# A nanobody against an HTH luxR-type domain-containing protein

The target is an HTH luxR-type domain-containing protein from the Terrabacteria group.

Target sequence: MLLAALESNSAQARRPPPEPLSPQEQRVMRLLVAGRSNAEIAGELVVSPNTVKTHVKNIYRKLAVATRDELRTAVRELNLR

Starting nanobody, numbered sequentially along the chain: EVQLQESGGGLVQAGGSLRLSCAASGRTSLTIIMGWFRQAPGKEREFVAEIARFSSLTYYADSVKGRFTISRDNAKNTVYLQMNSLKPEDTAVYYCAALGYGRRYFGYWGQGTQVTVSS

Structure prediction before any mutation:
């Protein structure tokens, strides 16, 4: 039986595999949910705006969301606070 | 912990349509994606389609694009696969699957429902 192969099949690799949010991504996620802009997040965390954009992209990918409202819903439903 | 039950399979003539359903129950709170895979006799299980739980993001295998549509009803915890313009090559056991948050692979699977497309 190829069940394990199906789990690692090319269909599973069609996009980067999801992972849990890293500690830094969790910090960024909390600020996004609180309504902070990327610029405000960069200032608060003392990181470059490009670093924040990368974290935001990864958060959205890892939760399979496309909007901030969807992010808020996902965070609430998954109990990620 | 998550149980998935497929329905809607059967025998259909080429060119016809069929709609599969997958009802999810149990601890569905951690699921972020649901999807469909299929396995024909003597072949590896292959990805068909997936849909996000919290957005409208969908993905399809190239072999089914334009013919199959995945959709969801979150109130019923149910995902659907509308299969149009069916071909004999679509003959397979169709499996519903779910991906949990933080997981790399689909970890929850249904029992499968047979779809047979006759010429």
């Amino acid at each position: 039986m190829l069940l394990a192969a199906l789990e690692s099949n090319s269909a599973q690799a069609r996009r980067p595999p999801p992972e849990p949010l890293s500690p830094q991504e969790q910090r960024v996620m909390r600020l996004l949910v609180a309504g902070r802009s990327n610029a405000e997040i960069a200032g608060e965390l003392v990181v470059s705006p490009n670093t924040v954009k990368t974290h935001v992209k990864n958060i959205y990918r890892k939760l399979a969301v496309a909007t901030r409202d969807e992010l808020r819903t996902a965070v609430r439903e998954l109990n990620l606070r | 912990e998550v149980q998935l039950q497929e329905s809607g399979g059967g025998l259909v003539q080429a060119g016809g349509s069929l709609r599969l359903s997958c009802a999810a129950s149990g601890r569905t709170s951690l699921t972020i994606i649901m999807g469909w895979f299929r396995q024909a006799p003597g072949k590896e299980r292959e990805f068909v389609a997936e849909i996000a739980r919290f957005s409208s993001l969908t993905y399809y295998a190239d072999s089914v694009k334009g013919r199959f549509t995945i959709s969801r009803d979150n109130a019923k915890n149910t995902v659907y696969l509308q299969m149009n313009s069916l071909k004999p090559e679509d003959t397979a056991v169709y499996y519903c699957a779910a991906l949990g948050y933080g997981r790399r692979y689909f970890g929850y699977w249904g029992q499968g429902t047979q779809v047979t497309v006759s010429s």

All structures and binding changes here come from computer prediction, not from laboratory measurement.

## CDR1 and CDR2 against the target's C-terminal region

The first mutant changes the binder's CDR1, with L to Q at position 30 and I to D at position 33. L30 grazes target L78, and I33 rests against target A64. With both changes in place, binding is expected to decrease relative to the running best, which is the starting design. Q30 still grazes L78, while D33 leaves A64 for a salt bridge with target R15. The new charge pair probably does not repay the lost nonpolar contact, though Q30 may contribute too.

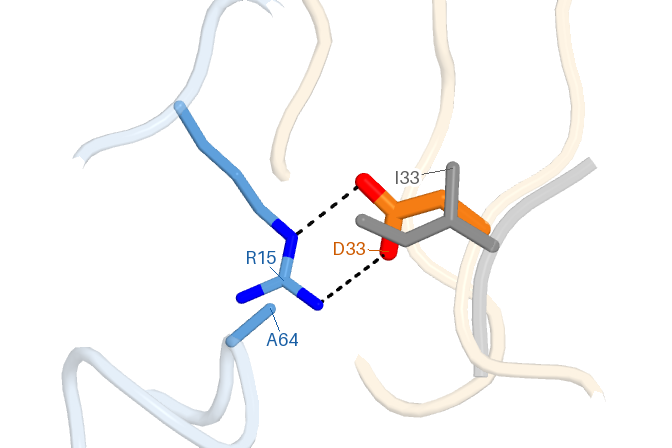
I to D at position 33 beside target R15 and A64, with the old side chain gray, the new one orange and target residues blue. The close-ups each come from a single predicted structure, whose polar contacts are dashed; the discussion ignores those that don't recur across predictions.

In CDR2, R to H at position 53 replaces a residue that forms a salt bridge with target E77. The prediction is no real change from the running best, which stays. H53 makes no lasting contact, and the binder shifts. Its S29 meets E77, while I32 loses target L78 and Y105 loses target Q12. The salt bridge appears dispensable.

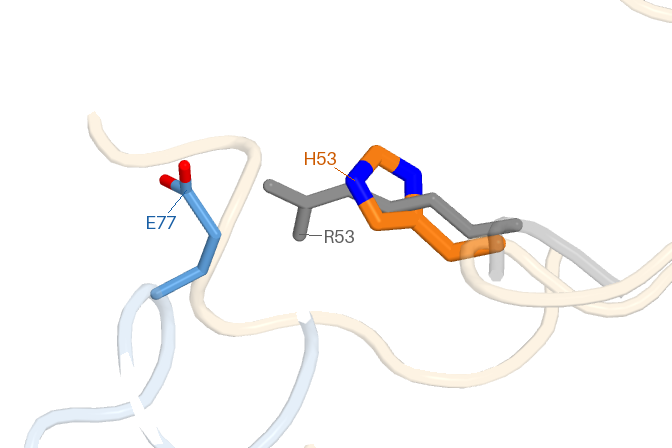
R to H at position 53, with target E77.

Next come F to N at position 54 and L to I at position 99. F54 lies against target T73, A74, E77 and L78, whereas L99 in CDR3 has no steady partner. This mutant is predicted to bind far less tightly than the running best, and it cannot be placed reliably on the target. A small polar amide is probably a poor substitute for a ring covering a helix face, although the two changes are not tested apart.

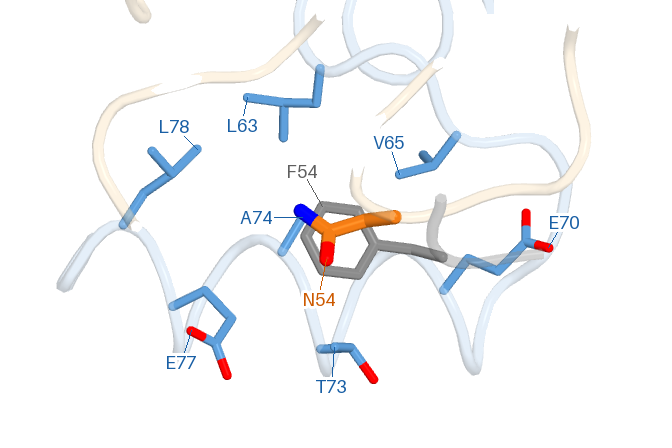
F to N at position 54, with target T73, A74, E77, L78 and their neighbors.

## CDR3 and the loops beside it

Y to N at position 101 is paired with Y to H at position 105. Y101 nestles among target P20, L63, L78 and L80 and hydrogen bonds to the backbone of target L21. Y105 leans on target E7 and Q12. Binding is expected to fall below that of the running best. In a shifted pose, N101 keeps only L78, and H105 just brushes target M1. Asparagine is likely too short and polar to fill the hydrophobic pocket.

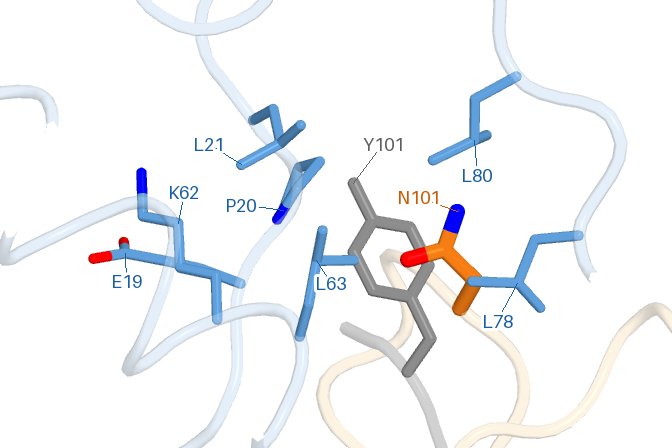
Y to N at position 101, among target P20, L21, L63, L78 and L80.

L to R at position 30 and L to R at position 57 replace a light touch on target L78 and a contact with target A64, respectively. The modelled result is on a par with the running best, and neither change is kept. R30 hydrogen bonds to the L78 backbone, R57 only skims A64, and binder Y59 loses target R14. Small gains and losses may cancel.

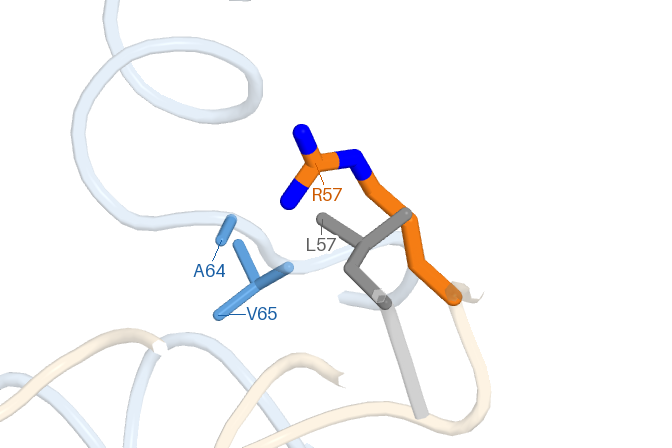
L to R at position 57, with target A64 and V65.

Y to I at position 101 comes with G to W at position 102. Y101 occupies the pocket by target L63 and L78, and G102 passes lightly over target P18, E19 and P20. Predicted binding is much weaker than for the running best, and no dependable pose emerges. Isoleucine lacks the tyrosine's reach and hydroxyl, and tryptophan may crowd the target loop. Either could explain the loss.

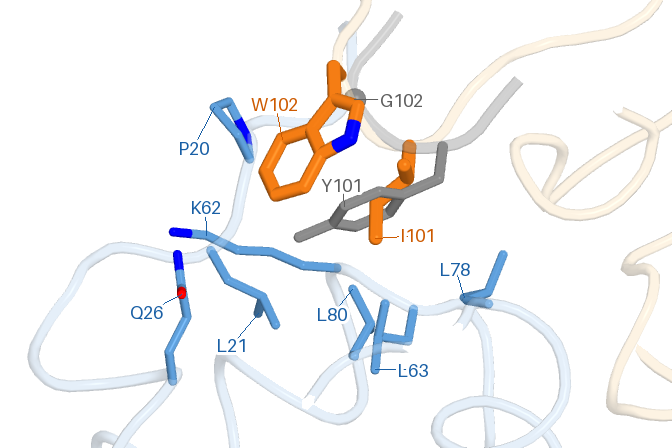
Y to I at position 101 and G to W at position 102, near target P20, L21, L63, L78 and L80.

A to G at position 52 and Y to G at position 105 remove side chains that touch target A64 and target E7 and Q12, respectively. Binding is expected to stay level with the running best, which is retained. Neither glycine holds a contact, and the pose moves. Binder I32 gains target P16 and A64, I33 gains P16, and L57 leaves A64. The CDR1 isoleucines may make up for what is removed.

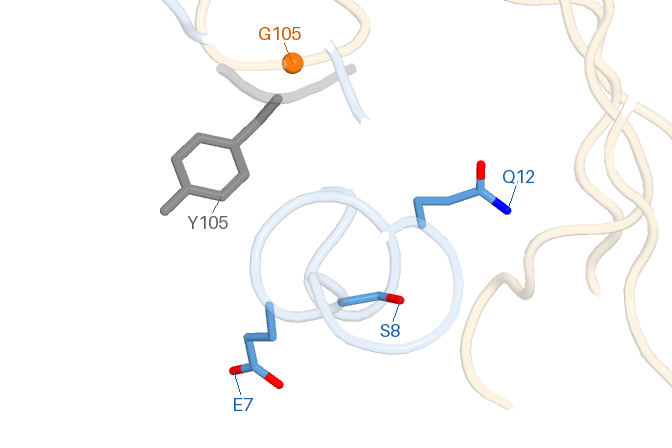
Y to G at position 105, with target E7, S8 and Q12.

The next changes are R to H at position 103 and R to Y at position 104. Both arginines sit at the edge of target P18, and R104 also brushes target Q12. The prediction is a step back from the running best. H103 stays loosely by P18, and Y104 settles on target P17. Binder E50 gains a salt bridge with target R14, while Y105 loses target E7. These contacts do not clearly explain the decline.

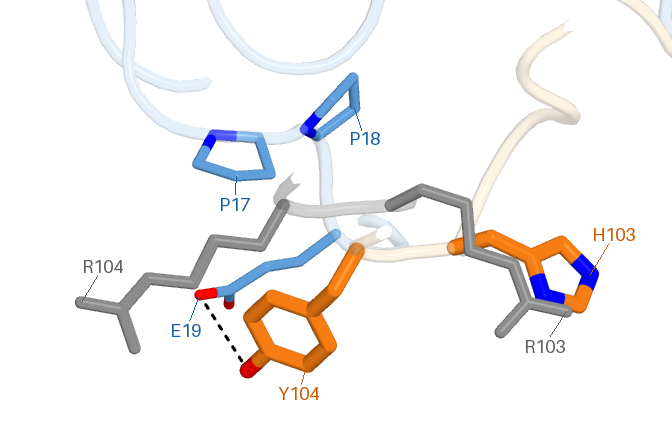
R to H at position 103 and R to Y at position 104, with target P17, P18 and E19.

S to T at position 29 alters a CDR1 residue in marginal contact with target E77 and L78. The mutant is predicted to bind about as tightly as the running best and is not kept. T29 makes the same faint contacts, and binder Y105 loses target Q12. An extra methyl group seems to matter little at this rim.

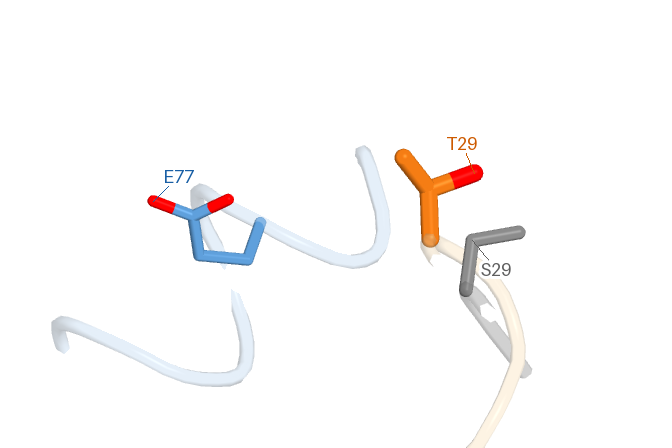
S to T at position 29, with target E77.

## Around target A64 and the Y101 pocket

L to Y at position 30 is combined with S to L at position 55. L30 grazes target L78, and S55 hydrogen bonds to the backbone of target A64. Binding is expected to drop sharply relative to the running best. The prediction offers no trustworthy arrangement of the complex. Leucine cannot make the serine's hydrogen bond and may be too bulky so near the target backbone, but Y30 could also be responsible.

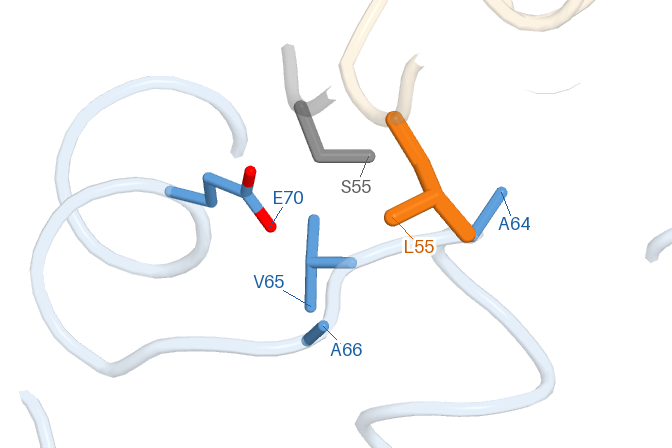
S to L at position 55, with target A64, V65, A66 and E70.

Y to A at position 101 and G to E at position 102 replace the ring in the pocket by target L63 and the glycine alongside target P18 to P20. The computed outcome is a large regression from the running best, with no reliable pose. Alanine would leave the pocket mostly empty, and glutamate would bring a negative charge near target E19, so both are plausible causes.

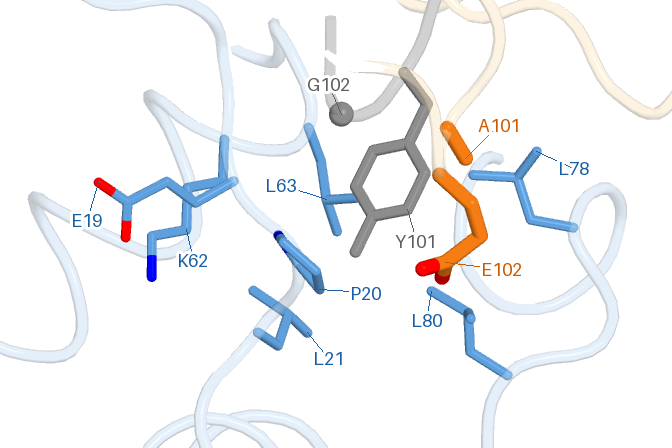
Y to A at position 101 and G to E at position 102, near target E19, P20, L21, L63 and L78.

S to D at position 56 accompanies F to Y at position 106. S56 is just within reach of target E70, and F106 has no regular target contact. Predicted affinity is close to that of the running best, which stands. D56 and Y106 behave like the residues they replace. The pose shifts, parting binder Y59 from target R14 and Y105 from target E7 and Q12, which suggests those outlying contacts contribute little.

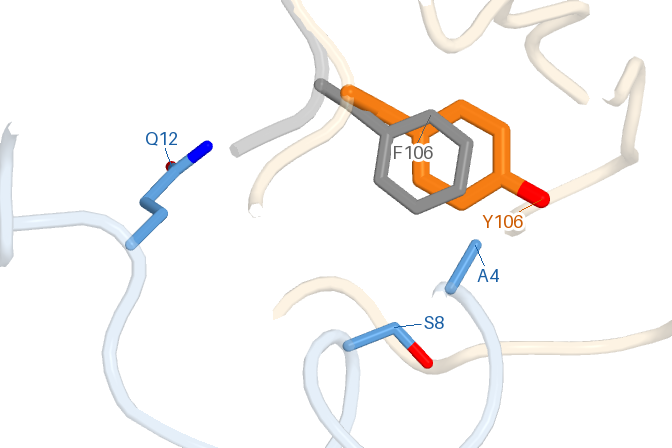
F to Y at position 106, with target A4, S8 and Q12.

S to L at position 55 returns, now with R to Y at position 104. The serine bonds to the target A64 backbone, and the arginine lightly touches target Q12 and P18. Binding is expected to be far below that of the running best, and the binder finds no convincing position. Both mutants carrying L55 lose their pose, whereas the earlier one with Y104 keeps it, so the leucine is the likelier cause.

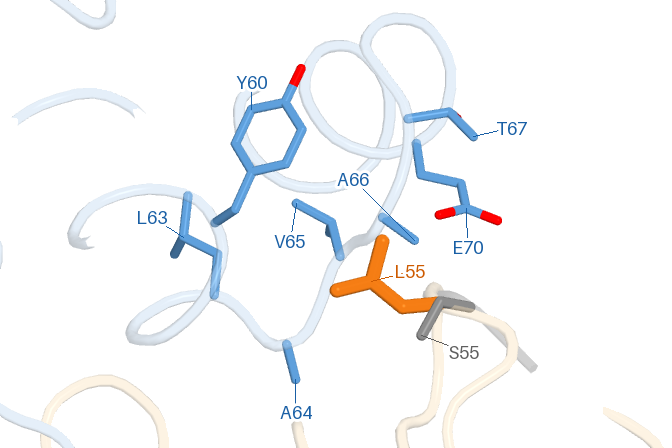
S to L at position 55, laid onto the earlier design's pose, with target L63, A64, V65, A66 and E70.

S to D at position 55 and Y to F at position 101 alter the residues that hydrogen bond to the backbones of target A64 and L21, respectively. The prediction is a steep decline from the running best, and the pose is uncertain. Aspartate is larger than serine and may be repelled by target E70. Phenylalanine keeps the ring but lacks the hydroxyl. Their effects cannot be separated here.

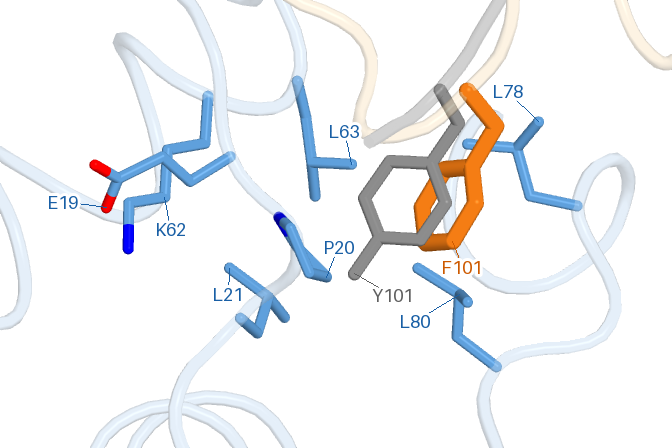
Y to F at position 101, laid onto the earlier design's pose, with target P20, L21, L63, L78 and L80.

R to S at position 53 joins Y to F at position 101, replacing the salt bridge partner of target E77 and the hydrogen bond partner of target L21. This mutant is predicted to bind less tightly than the running best, again without a dependable pose. Since histidine at 53 gives up the salt bridge at no apparent cost, the missing tyrosine hydroxyl is the stronger suspect.

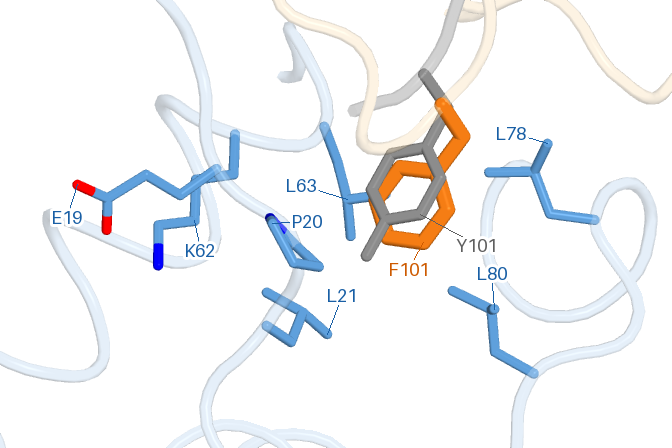
Y to F at position 101, among target P20, L21, L63, L78 and L80.

I to P at position 33 and Y to E at position 59 replace residues lying against target A64 and R14, respectively. Binding is expected to decrease greatly relative to the running best, and the complex cannot be modelled with confidence. Other mutants lose the Y59 contact without penalty, so distortion of CDR1 by proline is a reasonable guess, though the new charge at 59 may also matter.

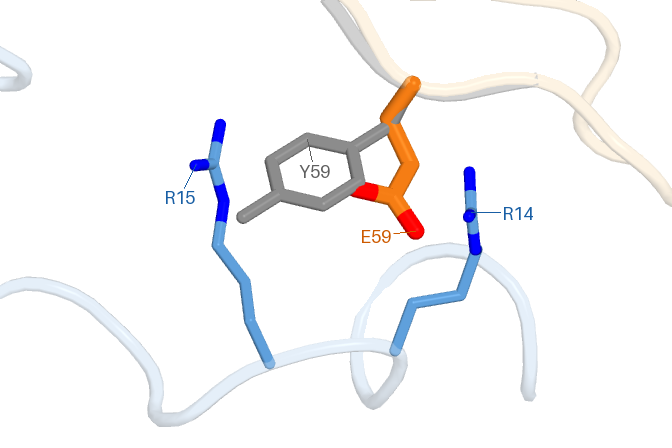
Y to E at position 59, laid onto the earlier design's pose, with target R14 and R15.

## CDR3 along the target's N-terminal stretch

G to L at position 100 is paired with Y to G at position 105. G100 has no steady target contact, and Y105 leans on target E7 and Q12. The prediction is an improvement on the running best, and both changes are carried forward. L100 also has no steady partner, and G105 skims target P17. The pose shifts, so that binder Y101 now rests on target L21 as well, while E50 loses its salt bridge with target R15. A reshaped CDR3 may seat Y101 better. G105 brings no gain when paired with G52, which hints at a role for L100 without isolating it.

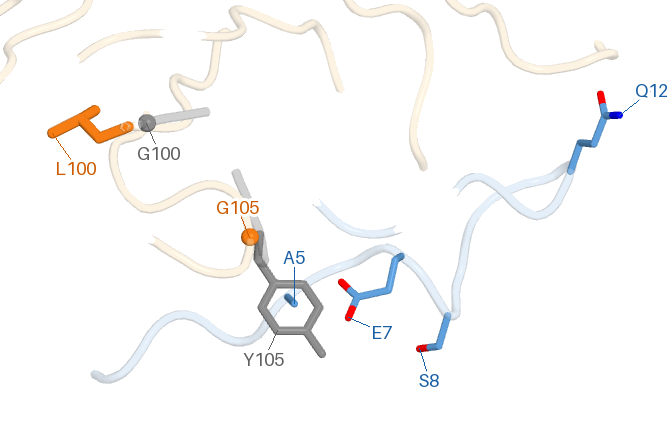
G to L at position 100 and Y to G at position 105, with target A5, E7, S8 and Q12.

L to K at position 99 replaces a leucine that, in the new running best, sits against target P17. The mutant is predicted to bind more tightly and becomes the running best. K99 forms a salt bridge with target E7, and the pose moves again. Binder G102 gains a backbone-to-backbone hydrogen bond with target E19, S55 trades its bond to target A64 for one to E70, and R103 comes close to the like-charged target R15. Binder F47 loses target R14, and F54 loses target T73. The gain belongs to this single change, probably through the charge pair and a closer fit of CDR3 to the target loop.

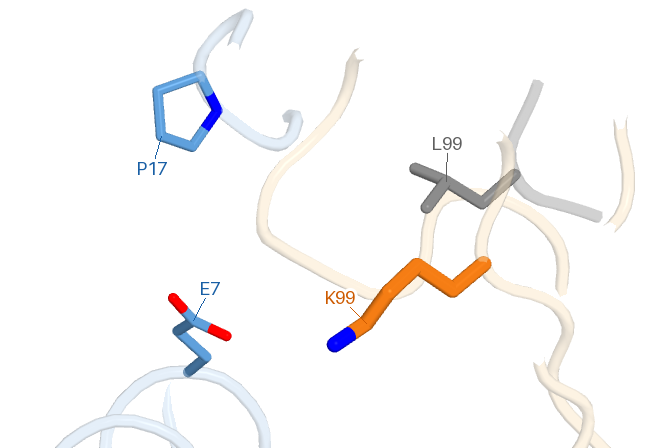
L to K at position 99, with target E7 and P17.

S to G at position 56 comes with R to Q at position 103. S56 grazes target E70. R103 lies on target P16 and P18 and hydrogen bonds to the P16 backbone, but it is also near the positive target R15. Binding is expected to increase relative to the running best, and both changes are kept. G56 makes no steady contact, and Q103 stays on P16. Binder L30 gains target L78, I32 gains A64 and F54 gains V65, while S55 loses target E70 and L57 loses V65 and A66. Relief of charge repulsion is a likely reason, though a more flexible CDR2 could also help.

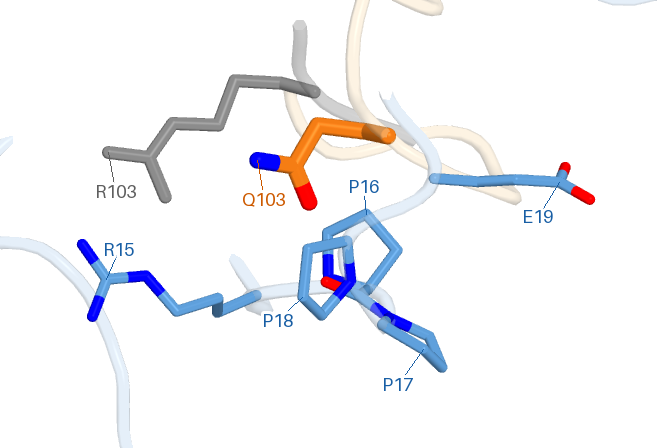
R to Q at position 103, with target R15, P16, P17, P18 and E19.

## What the target wants from a binder

The best design overall carries G56, K99, L100, Q103 and G105. It is predicted to bind far better than the starting design, with a confidently modelled interface.

Final sequence: EVQLQESGGGLVQAGGSLRLSCAASGRTSLTIIMGWFRQAPGKEREFVAEIARFSGLTYYADSVKGRFTISRDNAKNTVYLQMNSLKPEDTAVYYCAAKLYGQRGFGYWGQGTQVTVSS

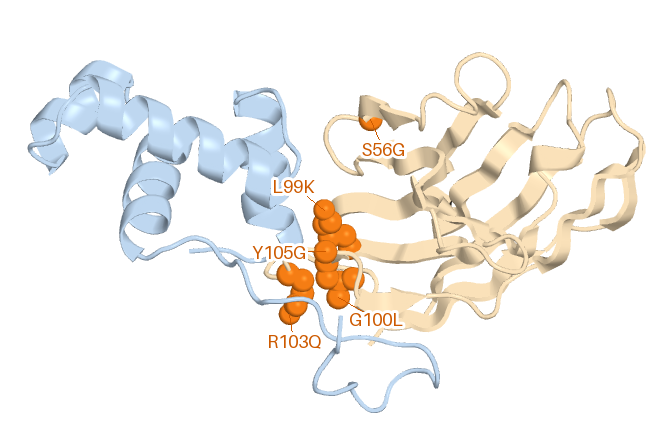
The whole final complex, with the target pale blue, the binder pale orange and side chains that differ from the start as orange spheres.

The predictions favor aromatic anchors at binder positions 54 and 101. F54 covers target V65, T73, A74, E77 and L78. Y101 fills the pocket of target P20, L21, L63, L78 and L80 and hydrogen bonds to the L21 backbone. Every mutant that replaces either fares worse, although each also carries a second change. Nonpolar binder residues L30, I32 and I33 surround these anchors on target L78 and A64. The salt bridge from R53 to target E77 persists but appears optional.

Along the target's proline-rich loop, the predictions favor a CDR3 that pairs backbone with backbone, with G102 bonding to target E19 and R104 to P17. R104 also forms a salt bridge with E19, while neutral Q103 suits the spot near target R15. Lysine is preferred to leucine at 99, although its bridge to target E7 is not among the final design's main contacts. L100 and G105 are favored as a pair.

The predictions argue against small or polar replacements for the anchors, and against losing the Y101 hydroxyl. With less certainty, because the changes come in pairs, they also disfavor residues larger than serine at 55, aspartate or proline at 33, bulk or negative charge at 102, and a positive charge at 103 when it sits beside target R15.